Engineer: The target is a sulfurtransferase from a Flammeovirgaceae bacterium, possibly just one domain of it: MKEIQDLIKSGSIIIDVRSNEEFREGHVSSSVNIPLNEVVNRIDEFKSIEQPFLLCCLSGHRSEQASEYLQSMNIECVNAGGWQQLQSWLSDHSD

The starting nanobody, numbered sequentially along its chain, is: EVQLVESGGGLVQAGGSLRLSCVASGITISDKQLAWYRQPPGNERDWVATIIDGVTLYADSVKGRFTVSRDNAKNTLYLQMNSLEPEDTATYYCWDDDYDIWGQGTLVTVSS

Predicted structure:
């Protein structure tokens, strides 16, 4: 969590890899949604995002899979785990 | 009850091939995110491959050698493993995203 906190403080972008429907129901307010099933076809977008960036999902498994795939493509990113835990941390530190 | 049961593991020589199966019960796999993971002896589980909405993703270590697929009529996820290396030795697990559940695992041993 400390590495993730440092990246957030430096302005790193947060990508939520859950489905669009899940994202609309609740998400980290500053996050961008790119569903896991779209990652392979949208690789150029990830290359244009300032690295390193953070990935989140519901439980951390989808974001782990996404981060490992993207890292294999030489894209620097970090698995930030579950979005609700991340949101709770942001709420505590934004005040 | 939702269950995932892996099978097809065994002993194979390096360079060989093996096909693993994961049979699901209590859920229909046709519209689910499913993945294969593996746990080498004495190590943590590593992600291997994912299938979601017809899109497949692979860990770098298995890309080009392993293929994930599914047969919706049999409610079964497959992992075709080609060009096996001793480093592929592990217990292989399937995982379902919706229920966050794991199978019991099937052991694959690759001998040199």
């Amino acid at each position: 969590m400390k590495e993730i906190q440092d990246l957030i403080k430096s302005g790193s972008i947060i990508i939520d890899v859950r489905s669009n429907e899940e994202f609309r129901e609740g998400h980290v307010s500053s996050s961008v949604n790119i569903p896991l099933n779209e990652v392979v076809n949208r690789i150029d977008e990830f290359k244009s995002i300032e690295q390193p960036f953070l990935l989140c999902c519901l439980s951390g498994h989808r974001s782990e899979q996404a981060s490992e795939y993207l890292q294999s493509m030489n894209i620097e990113c970090v698995n930030a785990g579950g979005w609700q835990q991340l949101q709770s941390w942001l709420s505590d530190h934004s005040d | 009850e939702v269950q995932l049961v892996e099978s097809g593991g065994g002993l194979v020589q390096a360079g060989g091939s093996l096909r693993l199966s994961c049979v699901a019960s209590g859920i229909t796999i046709s519209d689910k995110q499913l993945a294969w993971y593996r746990q080498p002896p004495g190590n943590e589980r590593d992600w291997v491959a994912t299938i979601i909405d017809g899109v497949t993703l692979y860990a770098d270590s298995v890309k080009g050698r392993f293929t994930v697929s599914r047969d919706n009529a049999k409610n079964t996820l497959y992992l075709q493993m080609n060009s096996l290396e001793p480093e592929d030795t592990a217990t292989y697990y399937c995982w379902d995203d919706d229920y966050d559940i794991w199978g019991q695992g099937t052991l694959v041993t690759v001998s040199s």

Analyst: Every structure and outcome here comes from computational prediction rather than measurement, so real binding may differ.

Engineer: The first step combines D53E in CDR2 with D98E in CDR3. How does it compare with the starting design, our reference?

Analyst: It is about as good a predicted binder, so the reference stays. Both mutations lengthen an acidic side chain by one carbon. E53 keeps the hydrogen bond that D53 makes to the target's N37, and position 98 has no lasting contact with the target in either form.

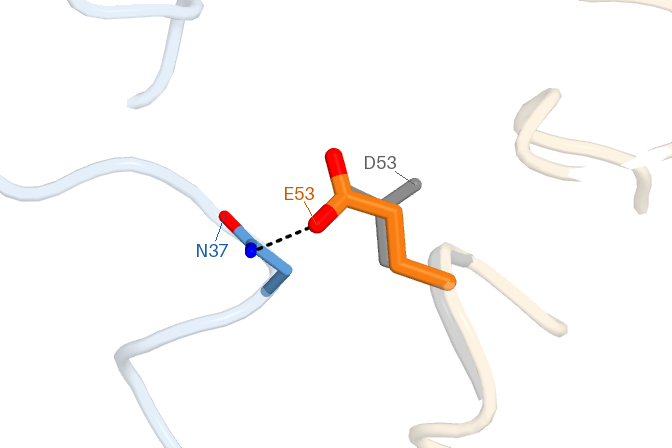
D53E beside the target's N37, with the old side chain in gray, the new one in orange and target residues in blue. These views use one predicted model apiece and draw its polar contacts as dashes; the discussion ignores those that don't recur across predictions.

Engineer: What about A35L, in CDR1?

Analyst: That gives a far poorer predicted binder, and it is dropped. A35 only grazes the target's Q65, and with leucine there the nanobody can't be placed reliably on the target. The likely reason is lack of room: a light contact from a small residue need not mean there is space to fill.

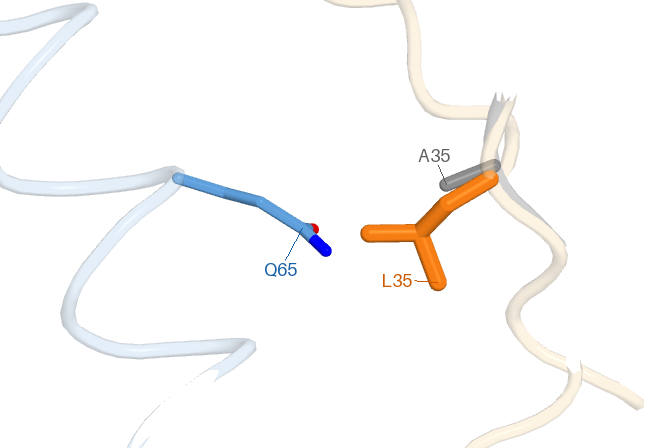
A35L with the target's Q65, the variant overlaid on the reference pose.

Engineer: Next come Q33E in CDR1 and W95S in CDR3.

Analyst: The pair makes a much poorer predicted binder and isn't kept. In the reference, Q33 rests against the target's R62 and hydrogen bonds to its Q65, while W95 lies against its H61. The variant has no trustworthy binding position. Glutamate lacks glutamine's hydrogen bond donor and serine gives up a broad aromatic surface, so either could be responsible.

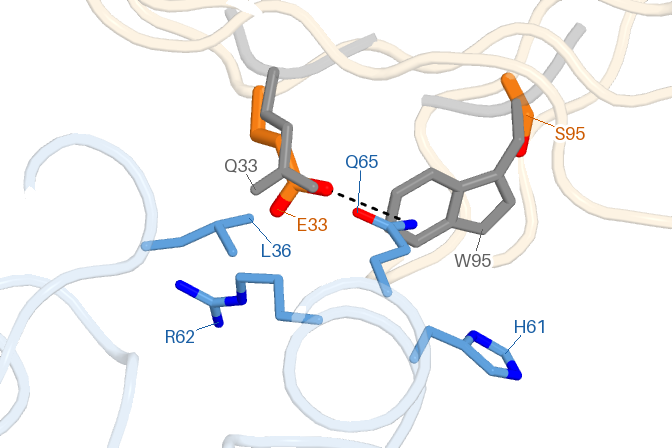
Q33E and W95S with the target's L36, H61, R62 and Q65.

Engineer: And D31G with K32N, both in CDR1?

Analyst: This is a poorer predicted binder, so we stay with the reference. Neither position holds a steady contact with the target before or after, so the contacts don't explain it. Removing two charges and adding a flexible glycine might unsettle the loop, but that is conjecture.

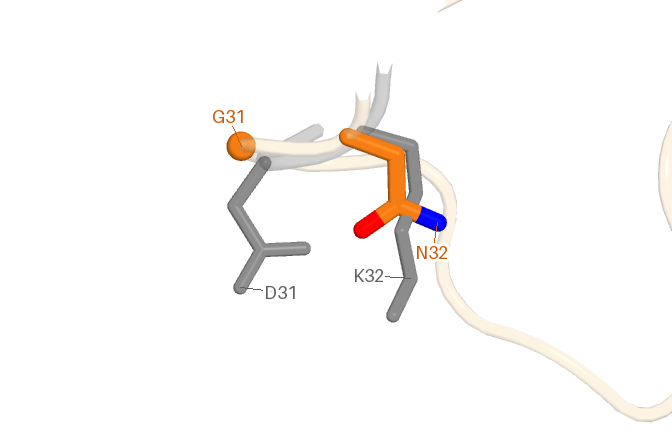
D31G and K32N, with no target residue near enough to draw.

Engineer: What does D97Q do in CDR3?

Analyst: It makes the nanobody a poorer predicted binder and is set aside. D97 both lies against the target's R62 and forms a salt bridge with it. Neutral glutamine still touches the arginine but cannot pair with its positive charge. As this is the only mutation, the lost salt bridge is the natural explanation.

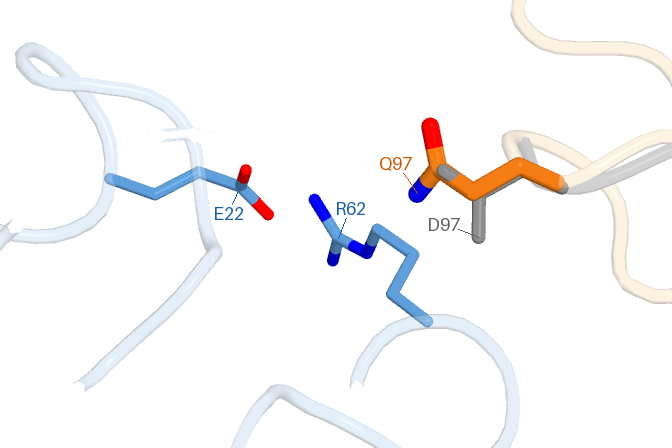
D97Q with the target's E22 and R62.

Engineer: Now take Y58W in CDR2 together with D100G in CDR3.

Analyst: The variant is neither a better nor a poorer predicted binder to speak of, and the reference holds. W58 only brushes the target's Y69, just as the tyrosine does, and G100 loses the aspartate's faint contact with the target's H61. Elsewhere, the binder's I52 and D53 gain packing against the target's L36 and N37, respectively, without a net benefit.

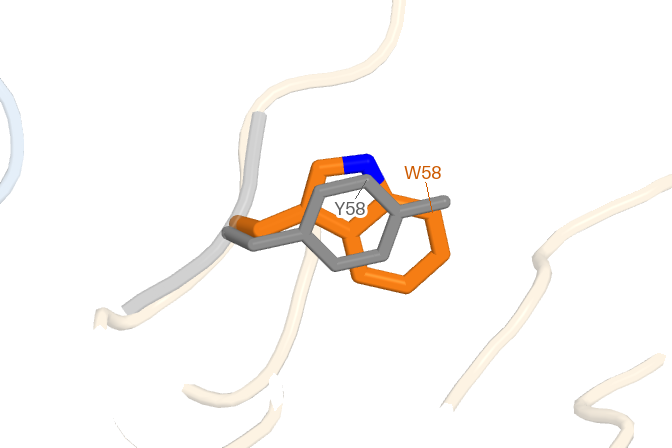
Y58W, with no target residue within drawing range.

Engineer: How about T50L and Y58S, both in CDR2?

Analyst: A far poorer predicted binder results, and neither mutation is retained. T50 sits snugly against the target's Q65 and hydrogen bonds to it, whereas Y58 just skims the target's Y69. The variant's placement is too uncertain to read new contacts. Leucine is bulkier than threonine and has no hydroxyl, which makes it a suspect, but losing the ring at 58 could matter too.

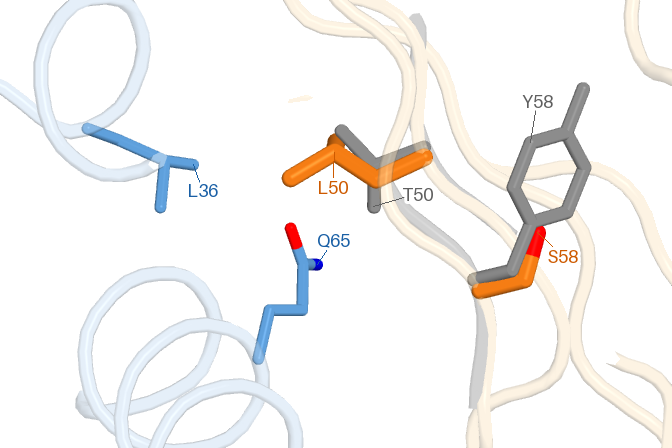
T50L and Y58S with the target's L36 and Q65, the variant overlaid on the reference pose.

Engineer: The next step pairs Q33I in CDR1 with D53E in CDR2.

Analyst: This one is a better predicted binder and becomes the reference. I33 stays against the target's R62 but gives up glutamine's hydrogen bond to the target's Q65. E53 now only grazes the target's N37, where D53 hydrogen bonds to it. Since the design improves despite those losses, a nonpolar side chain may suit position 33, next to the arginine's hydrocarbon stem. D53E makes little difference alongside D98E, which points toward Q33I, though neither mutation is tested alone.

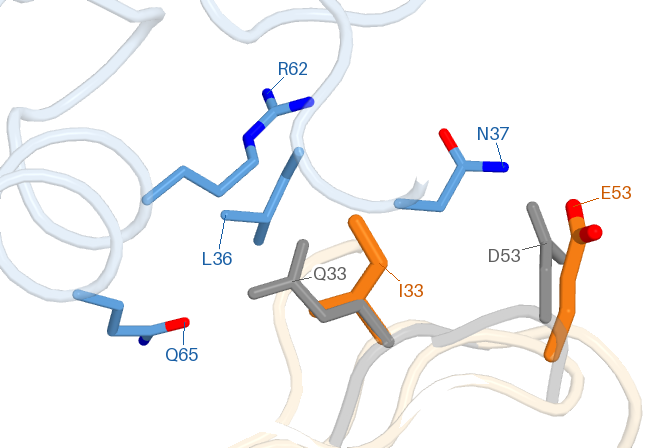
Q33I and D53E with the target's L36, N37, R62 and Q65.

Engineer: With those two carried forward, what happens with D97Y?

Analyst: The nanobody becomes a much poorer predicted binder, so D97 stays. Tyrosine removes the charge that pairs with the target's R62, and no dependable bound arrangement emerges. Glutamine also removes that charge, at a smaller cost in its own step, so the bulky ring may add a problem of fit.

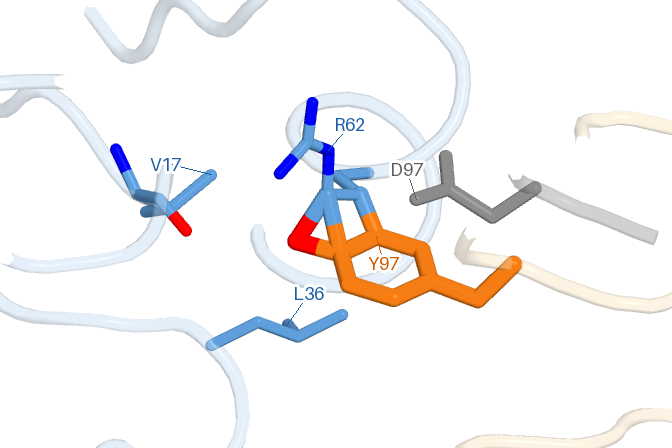
D97Y with the target's V17, L36 and R62.

Engineer: What about T50K in CDR2 plus D97E in CDR3?

Analyst: We get a far poorer predicted binder and keep the reference. The mutations replace the binder's hydrogen bond partner for the target's Q65 and its salt bridge partner for the target's R62, and the variant can't be positioned with any certainty. Lysine puts a long, charged chain where a compact threonine sits. Glutamate preserves the negative charge with a longer reach, but this pairing can't tell us whether it would be tolerated alone.

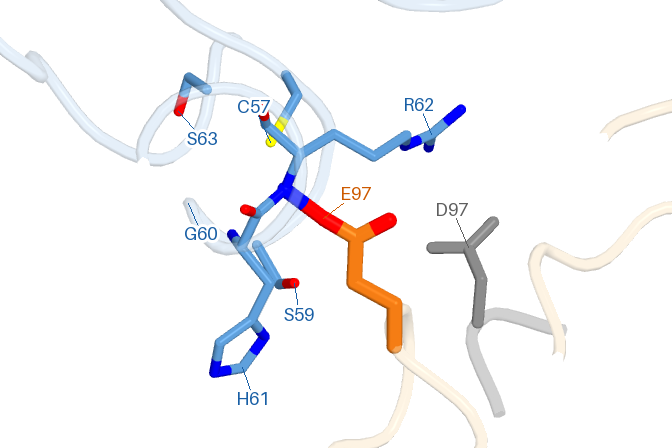
D97E with the target's C57, S59, G60, H61, R62 and S63.

Engineer: And T50H with D97Q, at the same positions?

Analyst: That is also a far poorer predicted binder, and it is discarded. How it would sit on the target is unresolved. D97Q by itself costs the salt bridge to the target's R62 yet leaves a readable interface in the earlier design. So histidine probably adds to the damage, perhaps because its ring can't reproduce threonine's close fit with the target's Q65.

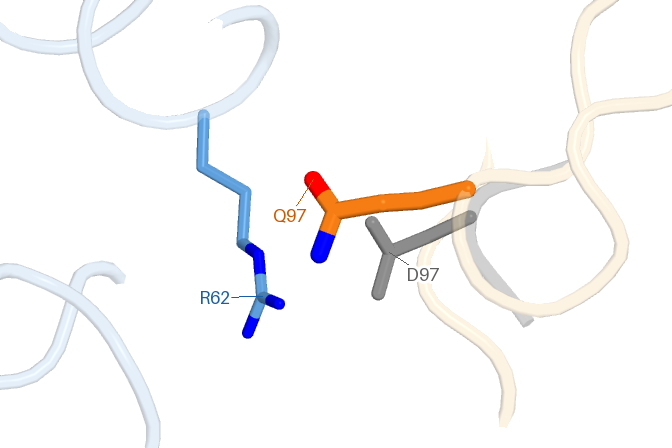
D97Q with the target's R62, the variant overlaid on the reference pose.

Engineer: What does T50V do by itself?

Analyst: Even this small change yields a much poorer predicted binder, so threonine remains. The complex can no longer be modelled convincingly. Valine has nearly the same size and branched shape, with a methyl in place of the hydroxyl. That suggests the hydroxyl and its hydrogen bond to the target's Q65 are crucial, and that bulk alone doesn't account for the other results at 50.

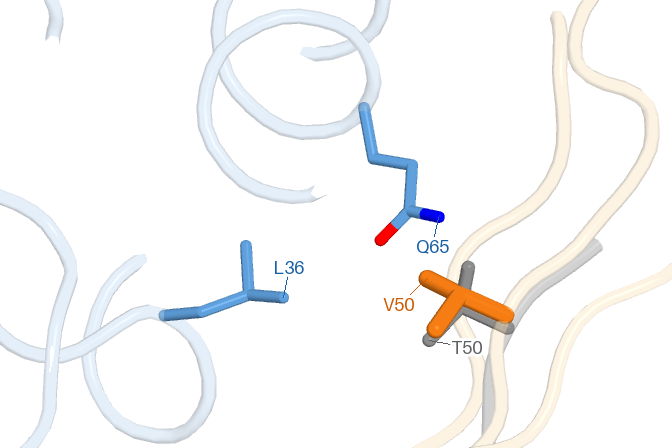
T50V with the target's L36 and Q65.

Engineer: Next is V55S, in CDR2.

Analyst: It is a comparable predicted binder, and the reference is unchanged. V55 nestles against the target's V40, while serine instead hydrogen bonds to the backbone of the target's N37. The binder's I33 also picks up contact with the target's L36. The gains seem to offset the lost nonpolar contact, so this position appears to accept either kind of chemistry.

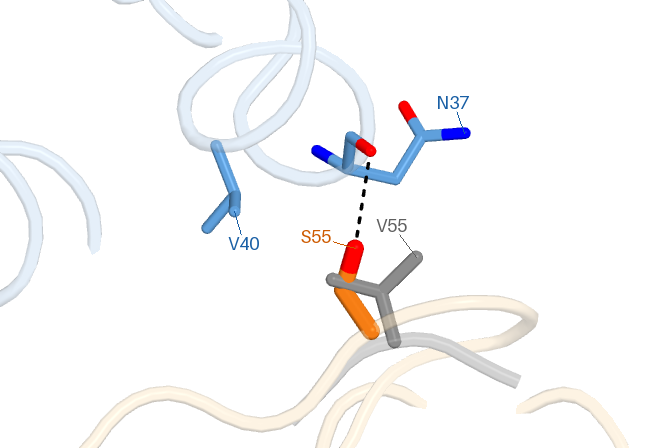
V55S with the target's N37 and V40.

Engineer: How do L57M in CDR2 and D98E in CDR3 fare?

Analyst: Together they make a better predicted binder, which is the new reference. M57 keeps leucine's contacts with the target's V40 and Y69 and reaches its L36 too, and the binder's I33 also meets L36. Methionine's longer, flexible chain plausibly fits this hydrophobic patch more fully. Position 98 still has no steady target contact, so L57M is the likelier cause, although it isn't isolated.

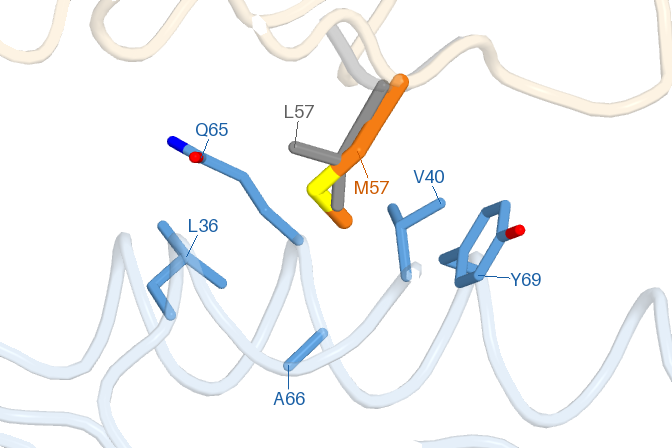
L57M with the target's L36, V40, Q65, A66 and Y69.

Engineer: Building on that, what about I52G in CDR2?

Analyst: The result is a better predicted binder and takes over as the reference. In the previous reference I52 presses against the target's L36 and N37, whereas glycine has only a glancing contact with N37. Its neighbors move in, though: the binder's I33 and V55 now lie against N37, and E53 forms a backbone hydrogen bond with it. Removing the side chain probably gives the loop the room or flexibility to settle around that asparagine.

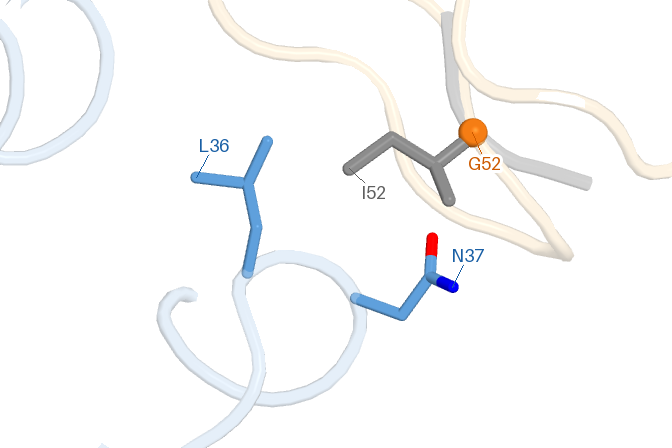
I52G with the target's L36 and N37.

Engineer: Then E53S in CDR2 with W95H in CDR3?

Analyst: That combination is a far poorer predicted binder and isn't adopted. S53 keeps the backbone hydrogen bond with the target's N37, and H95 still touches the target's H61. But the binder's W47 loses contact with the target's Y69, and D100 loses a hydrogen bond it has by now formed with H61. A new hydrogen bond from D97 to the target's S59 apparently doesn't compensate. The smaller ring at 95 may let the interface shift, though E53S can't be ruled out.

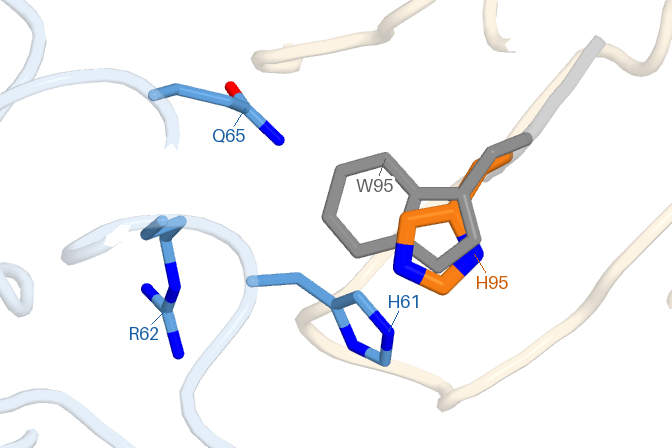
W95H with the target's H61, R62 and Q65.

Engineer: What about T50I?

Analyst: It is a much poorer predicted binder, so the reference stands. The variant has no reliable placement on the target. Isoleucine is branched like threonine, but it is larger and cannot hydrogen bond to the target's Q65 through its side chain. As with valine, nonpolar packing seems to be no substitute for the hydroxyl.

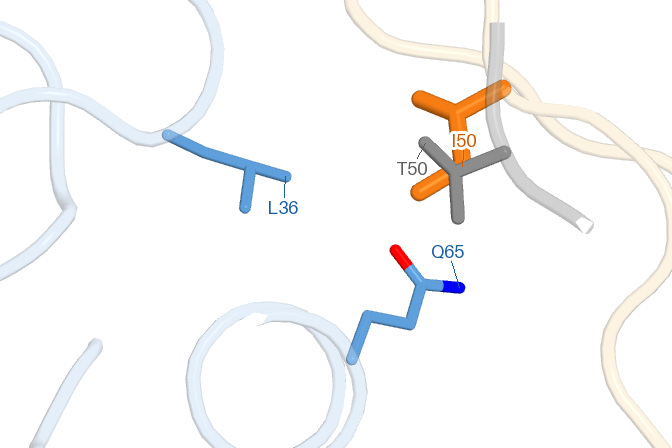
T50I with the target's L36 and Q65.

Engineer: Which design comes out best overall?

Analyst: The one carrying Q33I, I52G, D53E, L57M and D98E. It is a far better predicted binder than the start, with a confidently modelled interface. Its sequence is: EVQLVESGGGLVQAGGSLRLSCVASGITISDKILAWYRQPPGNERDWVATIGEGVTMYADSVKGRFTVSRDNAKNTLYLQMNSLEPEDTATYYCWDDEYDIWGQGTLVTVSS

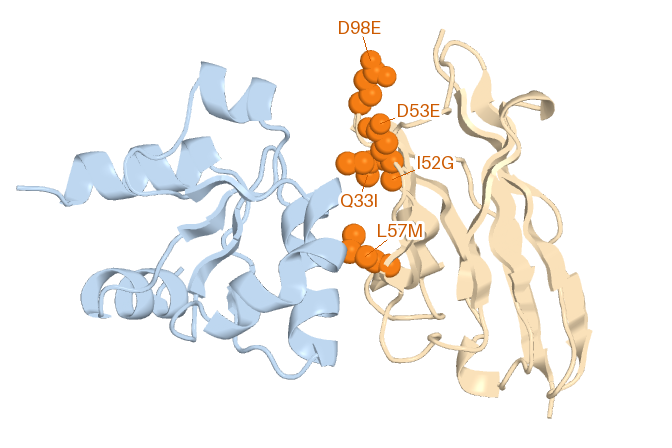
The whole final complex, with the target in pale blue, the binder in pale orange and side chains that differ from the start as orange spheres.

Engineer: So what does this target want from a binder?

Analyst: The predictions favor precise polar partners on a mostly helical site. The target's Q65 takes hydrogen bonds from the binder's T50 and framework Y37, which also bonds to the target's E64. The target's R62 favors a negative partner, supplied by D97. The binder's W95 and W102 cover the target's H61, with a hydrogen bond from D100. Framework W47 spans the target's Q65, E68 and Y69, while the binder's D60 and K63 meet the target's S72. These framework contacts are never mutated, so their importance is untested.

The gains cluster around the target's L36, N37, V40 and Y69. There the predictions favor glycine at binder position 52 and, less certainly, nonpolar isoleucine at 33 and flexible methionine at 57. Position 55 takes valine or serine.

They argue against replacing T50, even with valine, against removing the charge at 97 and against enlarging A35 to leucine. Shrinking W95 and altering D31 and K32 also look risky, though those mutations appear only in pairs.